Nanobody mutations and predicted binding to a BrnT family toxin

The target is a BrnT family toxin from Pseudomonadota, possibly one domain of it: NRMNQKKNDISFESAILVFEDPLRISIQDRHTNGEERLQTIGRVKGVLMLLVAHTFFDEDDCDIIRIISARQVTIAERNKYEHG

The starting nanobody, numbered sequentially rather than by an antibody scheme, is: QVQLQESGGGLVQAGGSLRLSCAASGHTSSIILVGWFRQAPGKEREFVGAILWRRRIISYADSVKDRFTISRDNAKNTVYLEMNNLKPEDTAVYYCAARDENSDLYLGSDSFAYWGQGTQVTVSS

Computed backbone of the complex, before any changes:
């Protein structure tokens, strides 16, 4: 349903906030050649939990990422974060 | 409250460079994210990139990746946008914006609570 998907879409500007969560977990994605891609699960504002697909490279004293997609986690993904 | 002031805009030839500054003042300890946006005449405002205030993690829009660099001075409440290899299509008013701890996080650029007045960048061919 396009209407429900649009209401649940998370802006890329806001998805970067998942990286404020010190308990975030990241898993390397094997679907991309030439770029390191990861999926990061983390909590934003204490209640919203996101799965963010993104690239990563380290440049001097900062981390550079490009957000590919962001969505709320499934129940299974929330459980992995909480137990994991 | 947070106030933001952009500076550094101007006229530059294609292929040239500019550095924009965004100086934050007021209750700056509440800032969690600073973003750069731009708006060309007749077009909607476009995300350029953002930096987390405390973690030095930066994200860029695809259109400016590898040409633009966002940085923050650790000793100052200032975020920079260094723009290199400028093209006529980069011509726009550039805005910095900030999100604090209390801002709504669910949707779009409307979730940034504080905005500067903008600085004009014009790239001639």
């Amino acid at each position: 349903n396009r209407m429900n998907q649009k209401k649940n879409d998370i802006s890329f500007e806001s998805a970067i906030l998942v990286f404020e969560d010190p308990l975030r977990i990241s898993i390397q994605d094997r679907h991309t050649n030439g770029e390191e891609r990861l999926q990061t699960i983390g909590r934003v504002k204490g209640v919203l939990m996101l799965l963010v697909a993104h690239t990563f490279f380290d440049e001097d004293d900062c981390d550079i990422i490009r957000i590919i997609s962001a969505r709320q986690v499934t129940i299974a993904e929330r459980n992995k974060y909480e137990h994991g | 409250q947070v106030q933001l002031q952009e500076s550094g805009g101007g006229l530059v030839q294609a292929g040239g460079s500019l550095r924009l500054s965004c100086a934050a003042s007021g209750h700056t300890s509440s800032i969690i994210l600073v973003g750069w946006f731009r708006q060309a005449p007749g077009k909607e405002r476009e995300f350029v990139g953002a930096i987390l205030w405390r973690r030095r993690i930066i994200s860029y829009a695809d259109s400016v990746k590898d040409r633009f660099t966002i940085s923050r001075d650790n000793a100052k409440n200032t975020v920079y946008l260094e723009m290199n290899n400028l093209k006529p299509e980069d011509t726009a008013v550039y805005y910095c914006a900030a999100r604090d701890e209390n801002s709504d996080l669910y949707l779009g650029s409307d979730s940034f609570a504080y905005w500067g007045q903008g600085t004009q960048v014009t790239v001639s061919s």

All structures are computed, and every effect comes from comparing predicted interfaces rather than from measurement.

With histidine in place of the nanobody's Asn102 and methionine in place of Leu105, predicted binding is on par with that of the parent sequence, the best design so far. Position 102 only grazes target Lys45 either way. Met105 gives up the leucine's contact with target Val44, and binder Arg56 loses its salt bridge to target Asp61, suggesting that neither is essential. The parent is kept, as it is whenever a candidate fails to improve on it.

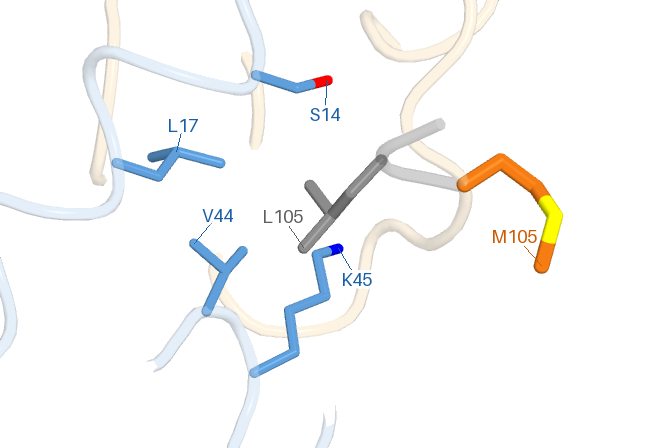
Methionine in place of Leu105 near target Ser14, Leu17, Val44 and Lys45, with the old side chain gray, the new one orange and target residues blue. Here and below, any dashes link polar atoms that lie close in one sampled model; the text follows the consensus of the predictions, so the two can differ.

Tryptophan in place of Leu52 with asparagine in place of Arg99 gives weaker predicted binding than the parent sequence. In the parent, Leu52 in CDR2 rests against the target's helical Ile16, Leu17, Phe19 and Glu20, while Arg99 in CDR3 touches target Leu17 and hydrogen-bonds to Ser14. Tryptophan may be too bulky here, but the candidate cannot be placed reliably, so the cause is uncertain.

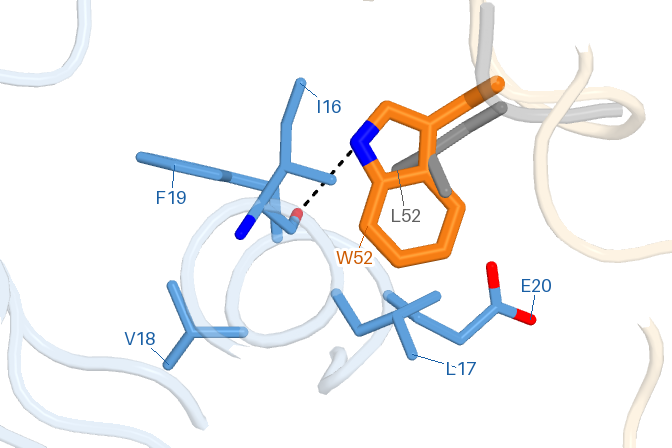
Tryptophan in place of Leu52, with target Ile16, Leu17, Phe19 and Glu20.

According to the prediction, lysine in place of Arg56 and glycine in place of Asn102 make the nanobody no better or worse at holding the target. Lysine preserves the positive charge and the arginine's contacts: packing on target Asp61 and Cys62, the Asp61 salt bridge and a backbone hydrogen bond with Asp63. Gly102 forfeits only a marginal contact with target Lys45.

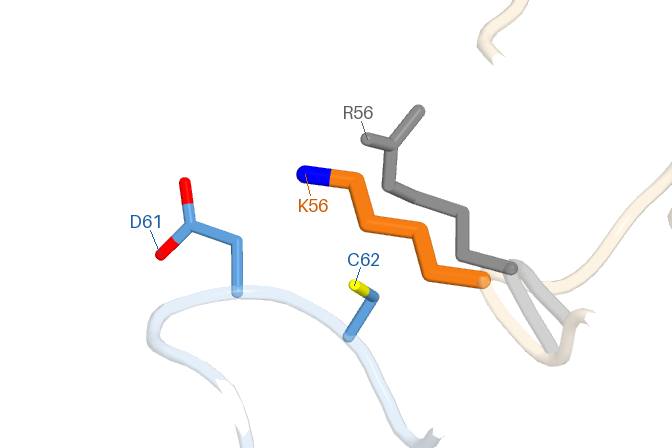
Lysine in place of Arg56, beside target Asp61 and Cys62.

The candidate with leucine in place of Phe112 and aspartate in place of Ala113 is set against the parent sequence, and its predicted binding is far superior. Leu112 lies against target Glu13 as the phenylalanine did, and position 113 makes no lasting contact in either form. Binder Phe47 gains packing on target Phe12 and binder Ser59 on target Ile65, while contacts with target Ile16 and Val44 lapse. The smaller leucine may let the surfaces settle together differently, but the contacts do not clearly explain so large a gain. Both mutations enter the parent sequence.

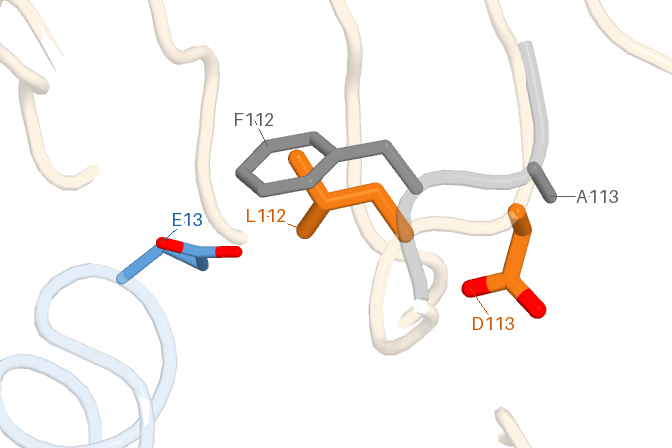
Leucine and aspartate in place of Phe112 and Ala113, with target Glu13.

The computed effect of tryptophan in place of Ile32 and phenylalanine in place of Gly108 is strongly negative. Trp32 in CDR1 keeps the contact with target Leu17 and extends to Val44 and Lys45. Phe108 packs on target Ile10 but lacks the glycine's backbone hydrogen bond to Ser11, and binder Ser111 loses its bond to target Ser14. The added bulk may disturb the seating of CDR3.

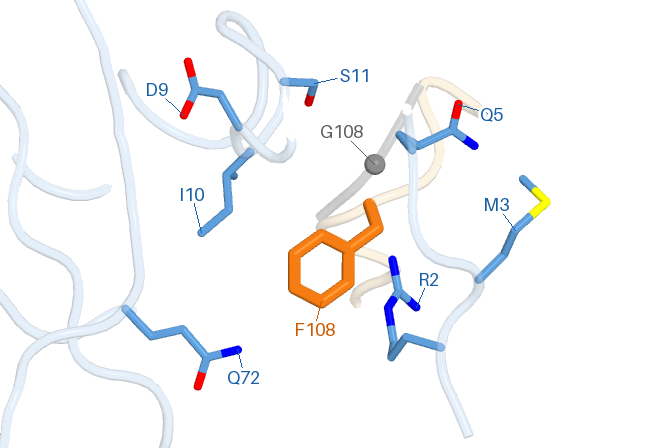
Phenylalanine in place of Gly108, near target Gln5, Asp9, Ile10 and Ser11.

For lysine in place of Leu107 and alanine in place of Ser111, the predicted outcome is a loss of target engagement. Leu107 nestles among target Ile10, Ser14, Val44 and Leu48 and hydrogen-bonds through its backbone to Ser11 and Ser14. Lys107, a charged residue ill suited to that largely nonpolar patch, makes no stable contact. Ala111 lacks the hydroxyl that bonded to target Ser14, and the bond from binder Gly108 to target Ser11 also disappears.

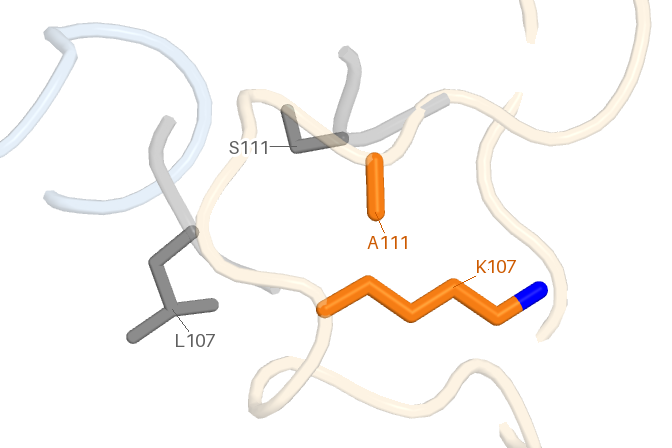
Lysine and alanine in place of Leu107 and Ser111, with the old binder laid onto the new pose and no target residue close enough to draw.

With valine in place of Leu52 and threonine in place of Ser109, predicted binding is far worse than that of the parent sequence. The shorter valine still touches target Ile16 and Glu20 but no longer reaches Phe19, and binder Arg55 loses its hydrogen bonds to the backbone of target Phe19 and Glu20. Position 109 only brushes the target either way, so a poorer fit at 52 is the likelier cause.

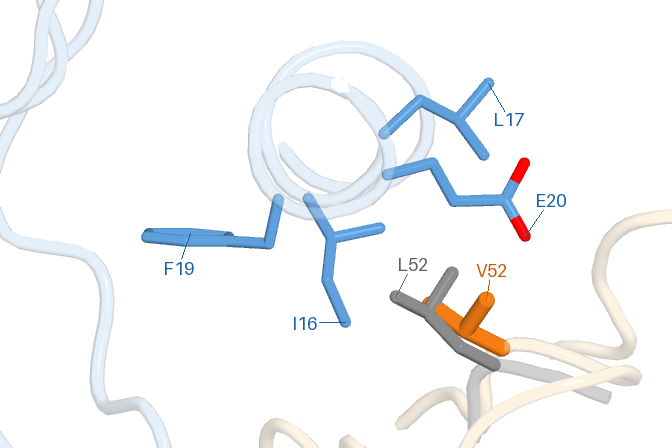
Valine in place of Leu52, with target Ile16, Leu17, Phe19 and Glu20.

Lysine in place of Ile57 with alanine in place of Asp104 gives much weaker predicted binding. The first mutation puts a charge where isoleucine packed on target Phe19, and the second removes a salt bridge to target Lys45. Either could be costly, and no dependable pose emerges to distinguish them.

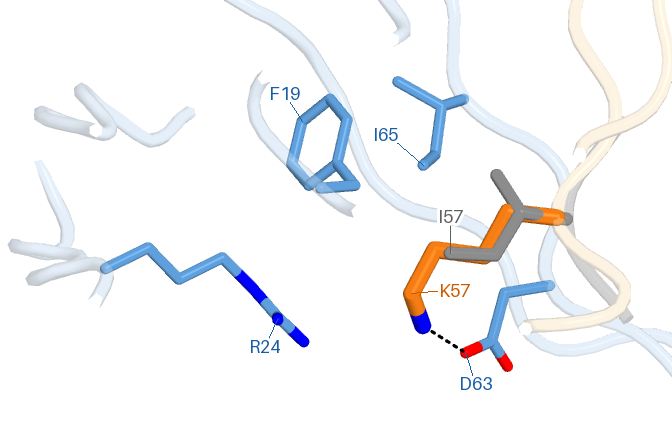
Lysine in place of Ile57, with target Phe19, Arg24, Asp63 and Ile65.

According to the prediction, aspartate in place of Ser59 and arginine in place of Ser103 make the nanobody much worse at holding the target. Ser59 fits against target Ile16 and Ile65 and hydrogen-bonds to the Ile65 backbone. Asp59 loses that bond and sets a charge against target Ile65 and Ile67, a probably unfavorable setting. Arg103 loses the backbone bond to target Lys45, and the pose shifts.

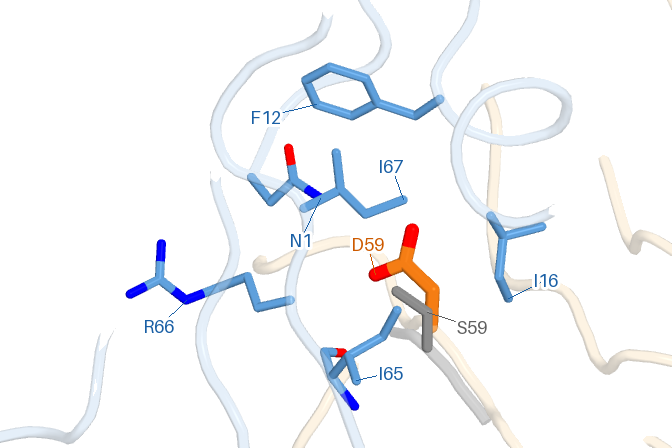
Aspartate in place of Ser59, with target Phe12, Ile16, Ile65, Arg66 and Ile67.

The candidate with glutamate in place of Arg55 and tryptophan in place of Leu107 is compared with the parent sequence, and its modelled binding is inferior. Arg55 forms a salt bridge with target Glu20 and hydrogen-bonds to the backbone there, whereas Glu55 only brings a like charge near Glu20. Trp107 packs on target Val44, Lys45 and Leu48 but loses the leucine's backbone bonds to Ser11 and Ser14.

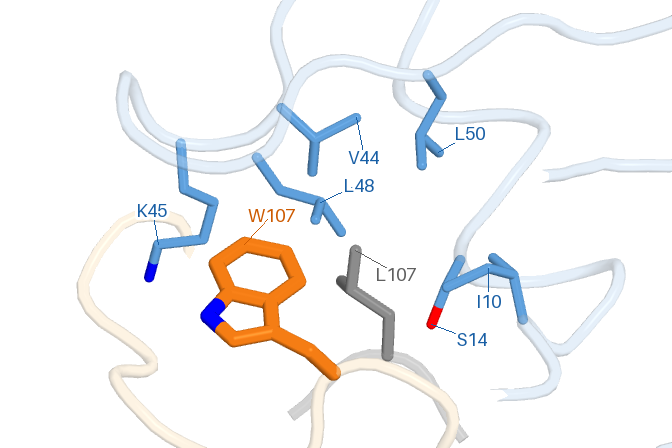
Tryptophan in place of Leu107, with target Ile10, Ser14, Val44, Lys45 and Leu48.

The predicted effect of glutamate in place of Arg99 and lysine in place of Leu107 is positive. Lys107 again abandons the leucine's contacts, but Glu99 trades the arginine's packing on target Leu17 for a salt bridge with Lys45. The pose shifts: binder Asp100 and Ser103 add hydrogen bonds to target Lys45 and binder Leu105 regains target Val44, while the bonds to target Ser11 and Ser14 go. Because Lys107 also appeared in a weaker candidate, the gain plausibly reflects CDR3 regrouping around target Lys45 with Glu99, although that mutation is not tested alone. Both are carried forward.

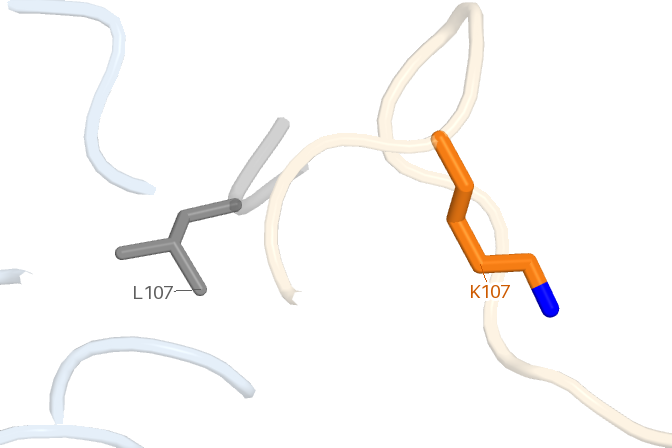
Lysine in place of Leu107, with the old binder laid onto the new pose and no target residue near enough to show.

For tryptophan in place of Arg54 and leucine in place of Arg56, the predicted outcome is no change in engagement. Position 54 loses only a glancing contact with target Glu20. Leu56 lets go of target Asp61 but keeps the Cys62 packing and the backbone bond with Asp63. As with lysine earlier, the backbone at 56 appears to matter more than the side chain.

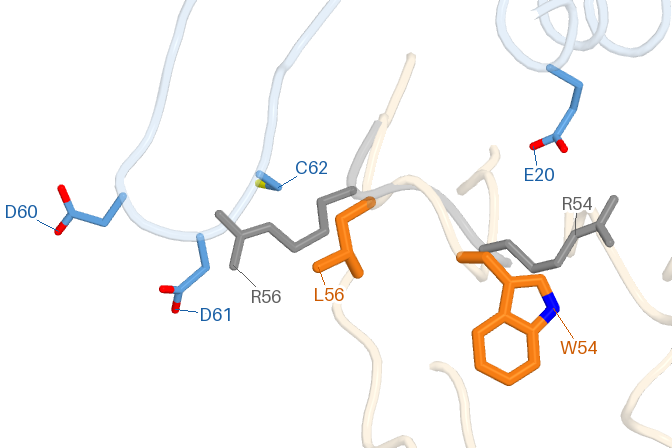
Tryptophan and leucine in place of Arg54 and Arg56, with target Glu20, Asp61 and Cys62.

With valine in place of Ile58 and aspartate in place of Leu112, predicted binding falls far below that of the parent sequence. Val58 keeps its backbone bonds with the target strand at Asp63 and Ile65, while its packing moves from Cys62 to Ile64. Asp112 loses contact with target Glu13, and binder Phe47 comes off target Ile16. Repulsion between the two acidic residues is a plausible cause, though valine may contribute.

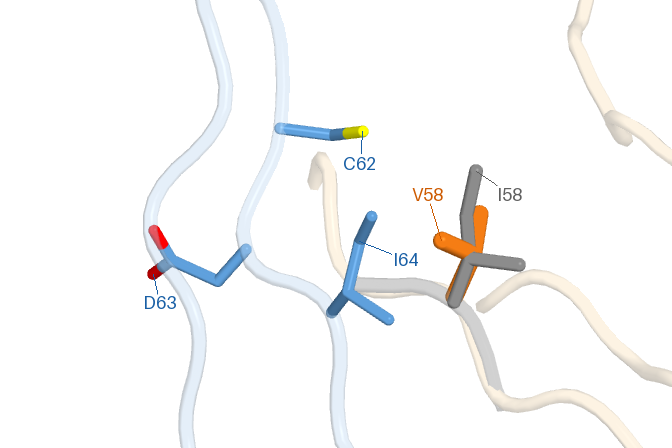
Valine in place of Ile58, beside target Cys62, Asp63 and Ile64.

Lysine in place of Leu52 with tyrosine in place of Ser103 gives much weaker predicted binding, and no reliable pose. Lysine introduces a charge where leucine covered target Ile16 and Phe19, and tyrosine replaces a small residue that hydrogen-bonded to target Lys45. Both changes could spoil a close fit.

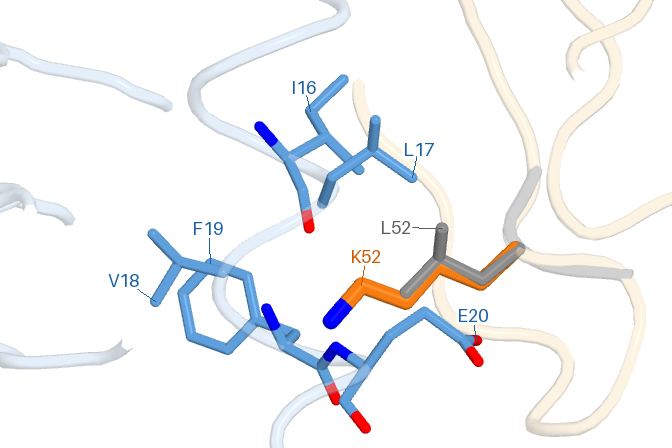
Lysine in place of Leu52, laid onto the earlier design's pose, with target Ile16, Leu17, Phe19 and Glu20.

According to the prediction, valine in place of Arg55 and arginine in place of Asp113 make the nanobody worse at holding the target. Val55 only skims target Phe19 and Glu20, without the arginine's salt bridge or hydrogen bond. Arg113 loses the aspartate's faint contact with target Lys45, and binder Ser103 loses a bond to that lysine. Both mutations remove charges complementary to the nearby target surface, which may explain the decline.

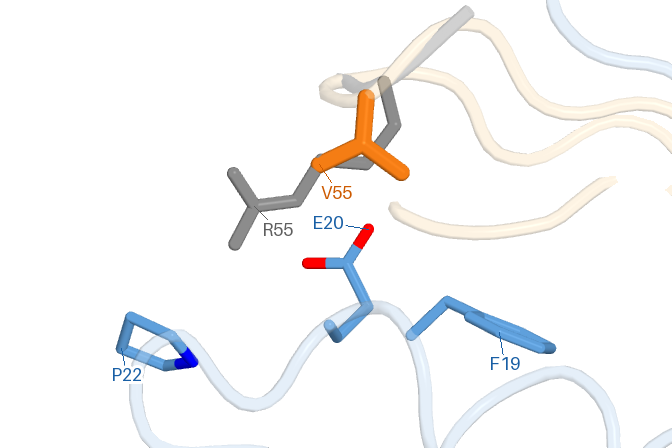
Valine in place of Arg55, with target Phe19, Glu20 and Pro22.

The candidate with arginine in place of Ile32 and tryptophan in place of Leu33 is set against the parent sequence, and its computed binding is far inferior. The original CDR1 pair covers target Ile16, Leu17 and Glu20. Charge and bulk probably fit poorly against this helix, but the modelled placement is too uncertain to show how.

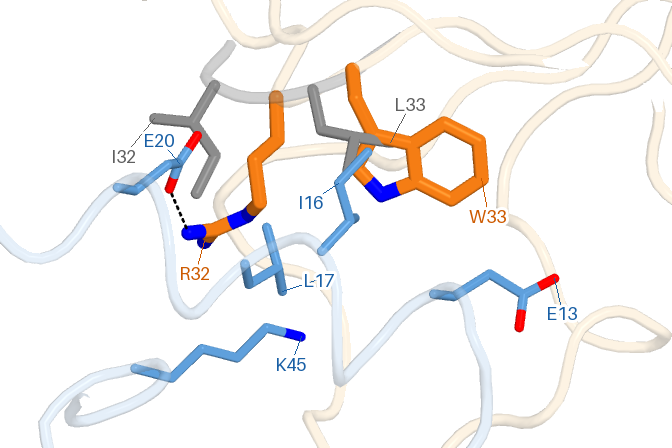
Arginine and tryptophan in place of Ile32 and Leu33, with target Glu13, Ile16, Leu17 and Glu20.

The predicted effect of isoleucine in place of Leu33 and serine in place of Arg54 is strongly negative. Ile33 still packs on target Ile16 and Leu17, and Ser54 gains a hydrogen bond to target Glu20. Binder Arg55, however, loses its salt bridge, hydrogen bond and packing with that glutamate. Serine may compete for Glu20, or isoleucine's different branching may alter the fit.

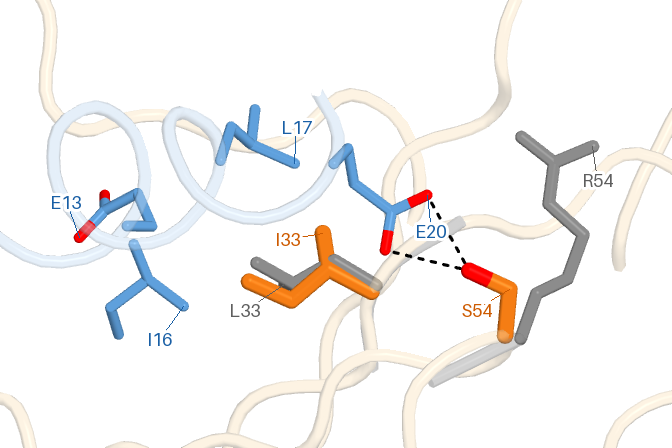
Isoleucine and serine in place of Leu33 and Arg54, with target Glu13, Ile16, Leu17 and Glu20.

The best design overall carries Glu99, Lys107, Leu112 and Asp113, and is predicted to bind far better than the starting nanobody, with moderate confidence in its interface. Its sequence is: QVQLQESGGGLVQAGGSLRLSCAASGHTSSIILVGWFRQAPGKEREFVGAILWRRRIISYADSVKDRFTISRDNAKNTVYLEMNNLKPEDTAVYYCAAEDENSDLYKGSDSLDYWGQGTQVTVSS

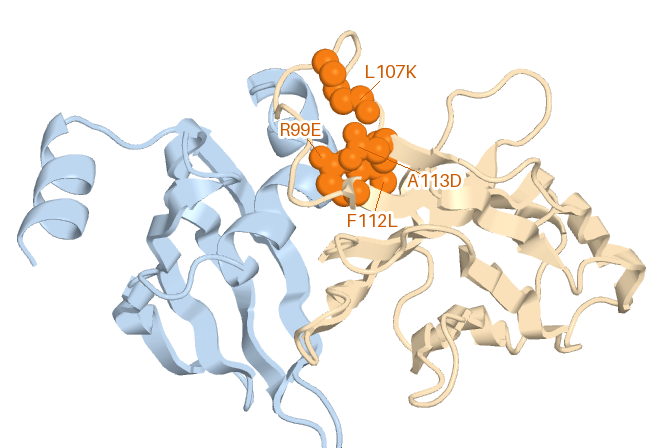
The final complex, with the target pale blue, the nanobody pale orange and side chains that differ from the start as orange spheres.

Because mutations come in pairs, preferences at single positions remain inferences. Against the target's helical Phe12, Ile16, Leu17 and Phe19, the predictions favor nonpolar side chains of well-matched size: binder Ile32, Leu33, Leu52 and Ile57, supported by framework Phe47. Every candidate that replaces one of the first four is predicted to be weaker. Along the target strand from Asp63 to Ile65, they favor backbone pairing through binder positions 56 and 58 and a small, uncharged serine at 59. The side chain at 56 can vary, as can that at 102.

Among the charged sites, the predictions favor binder Arg55 at target Glu20, and Glu99 with Asp100 and a small Ser103 around target Lys45, an arrangement in which Leu107 is dispensable. They also favor Leu112 against target Glu13, accompanied by Asp113. They disfavor acidic residues facing target Glu13 or Glu20, added charge or bulk on the nonpolar helical face, and changes that pull binder Arg55 away from target Glu20.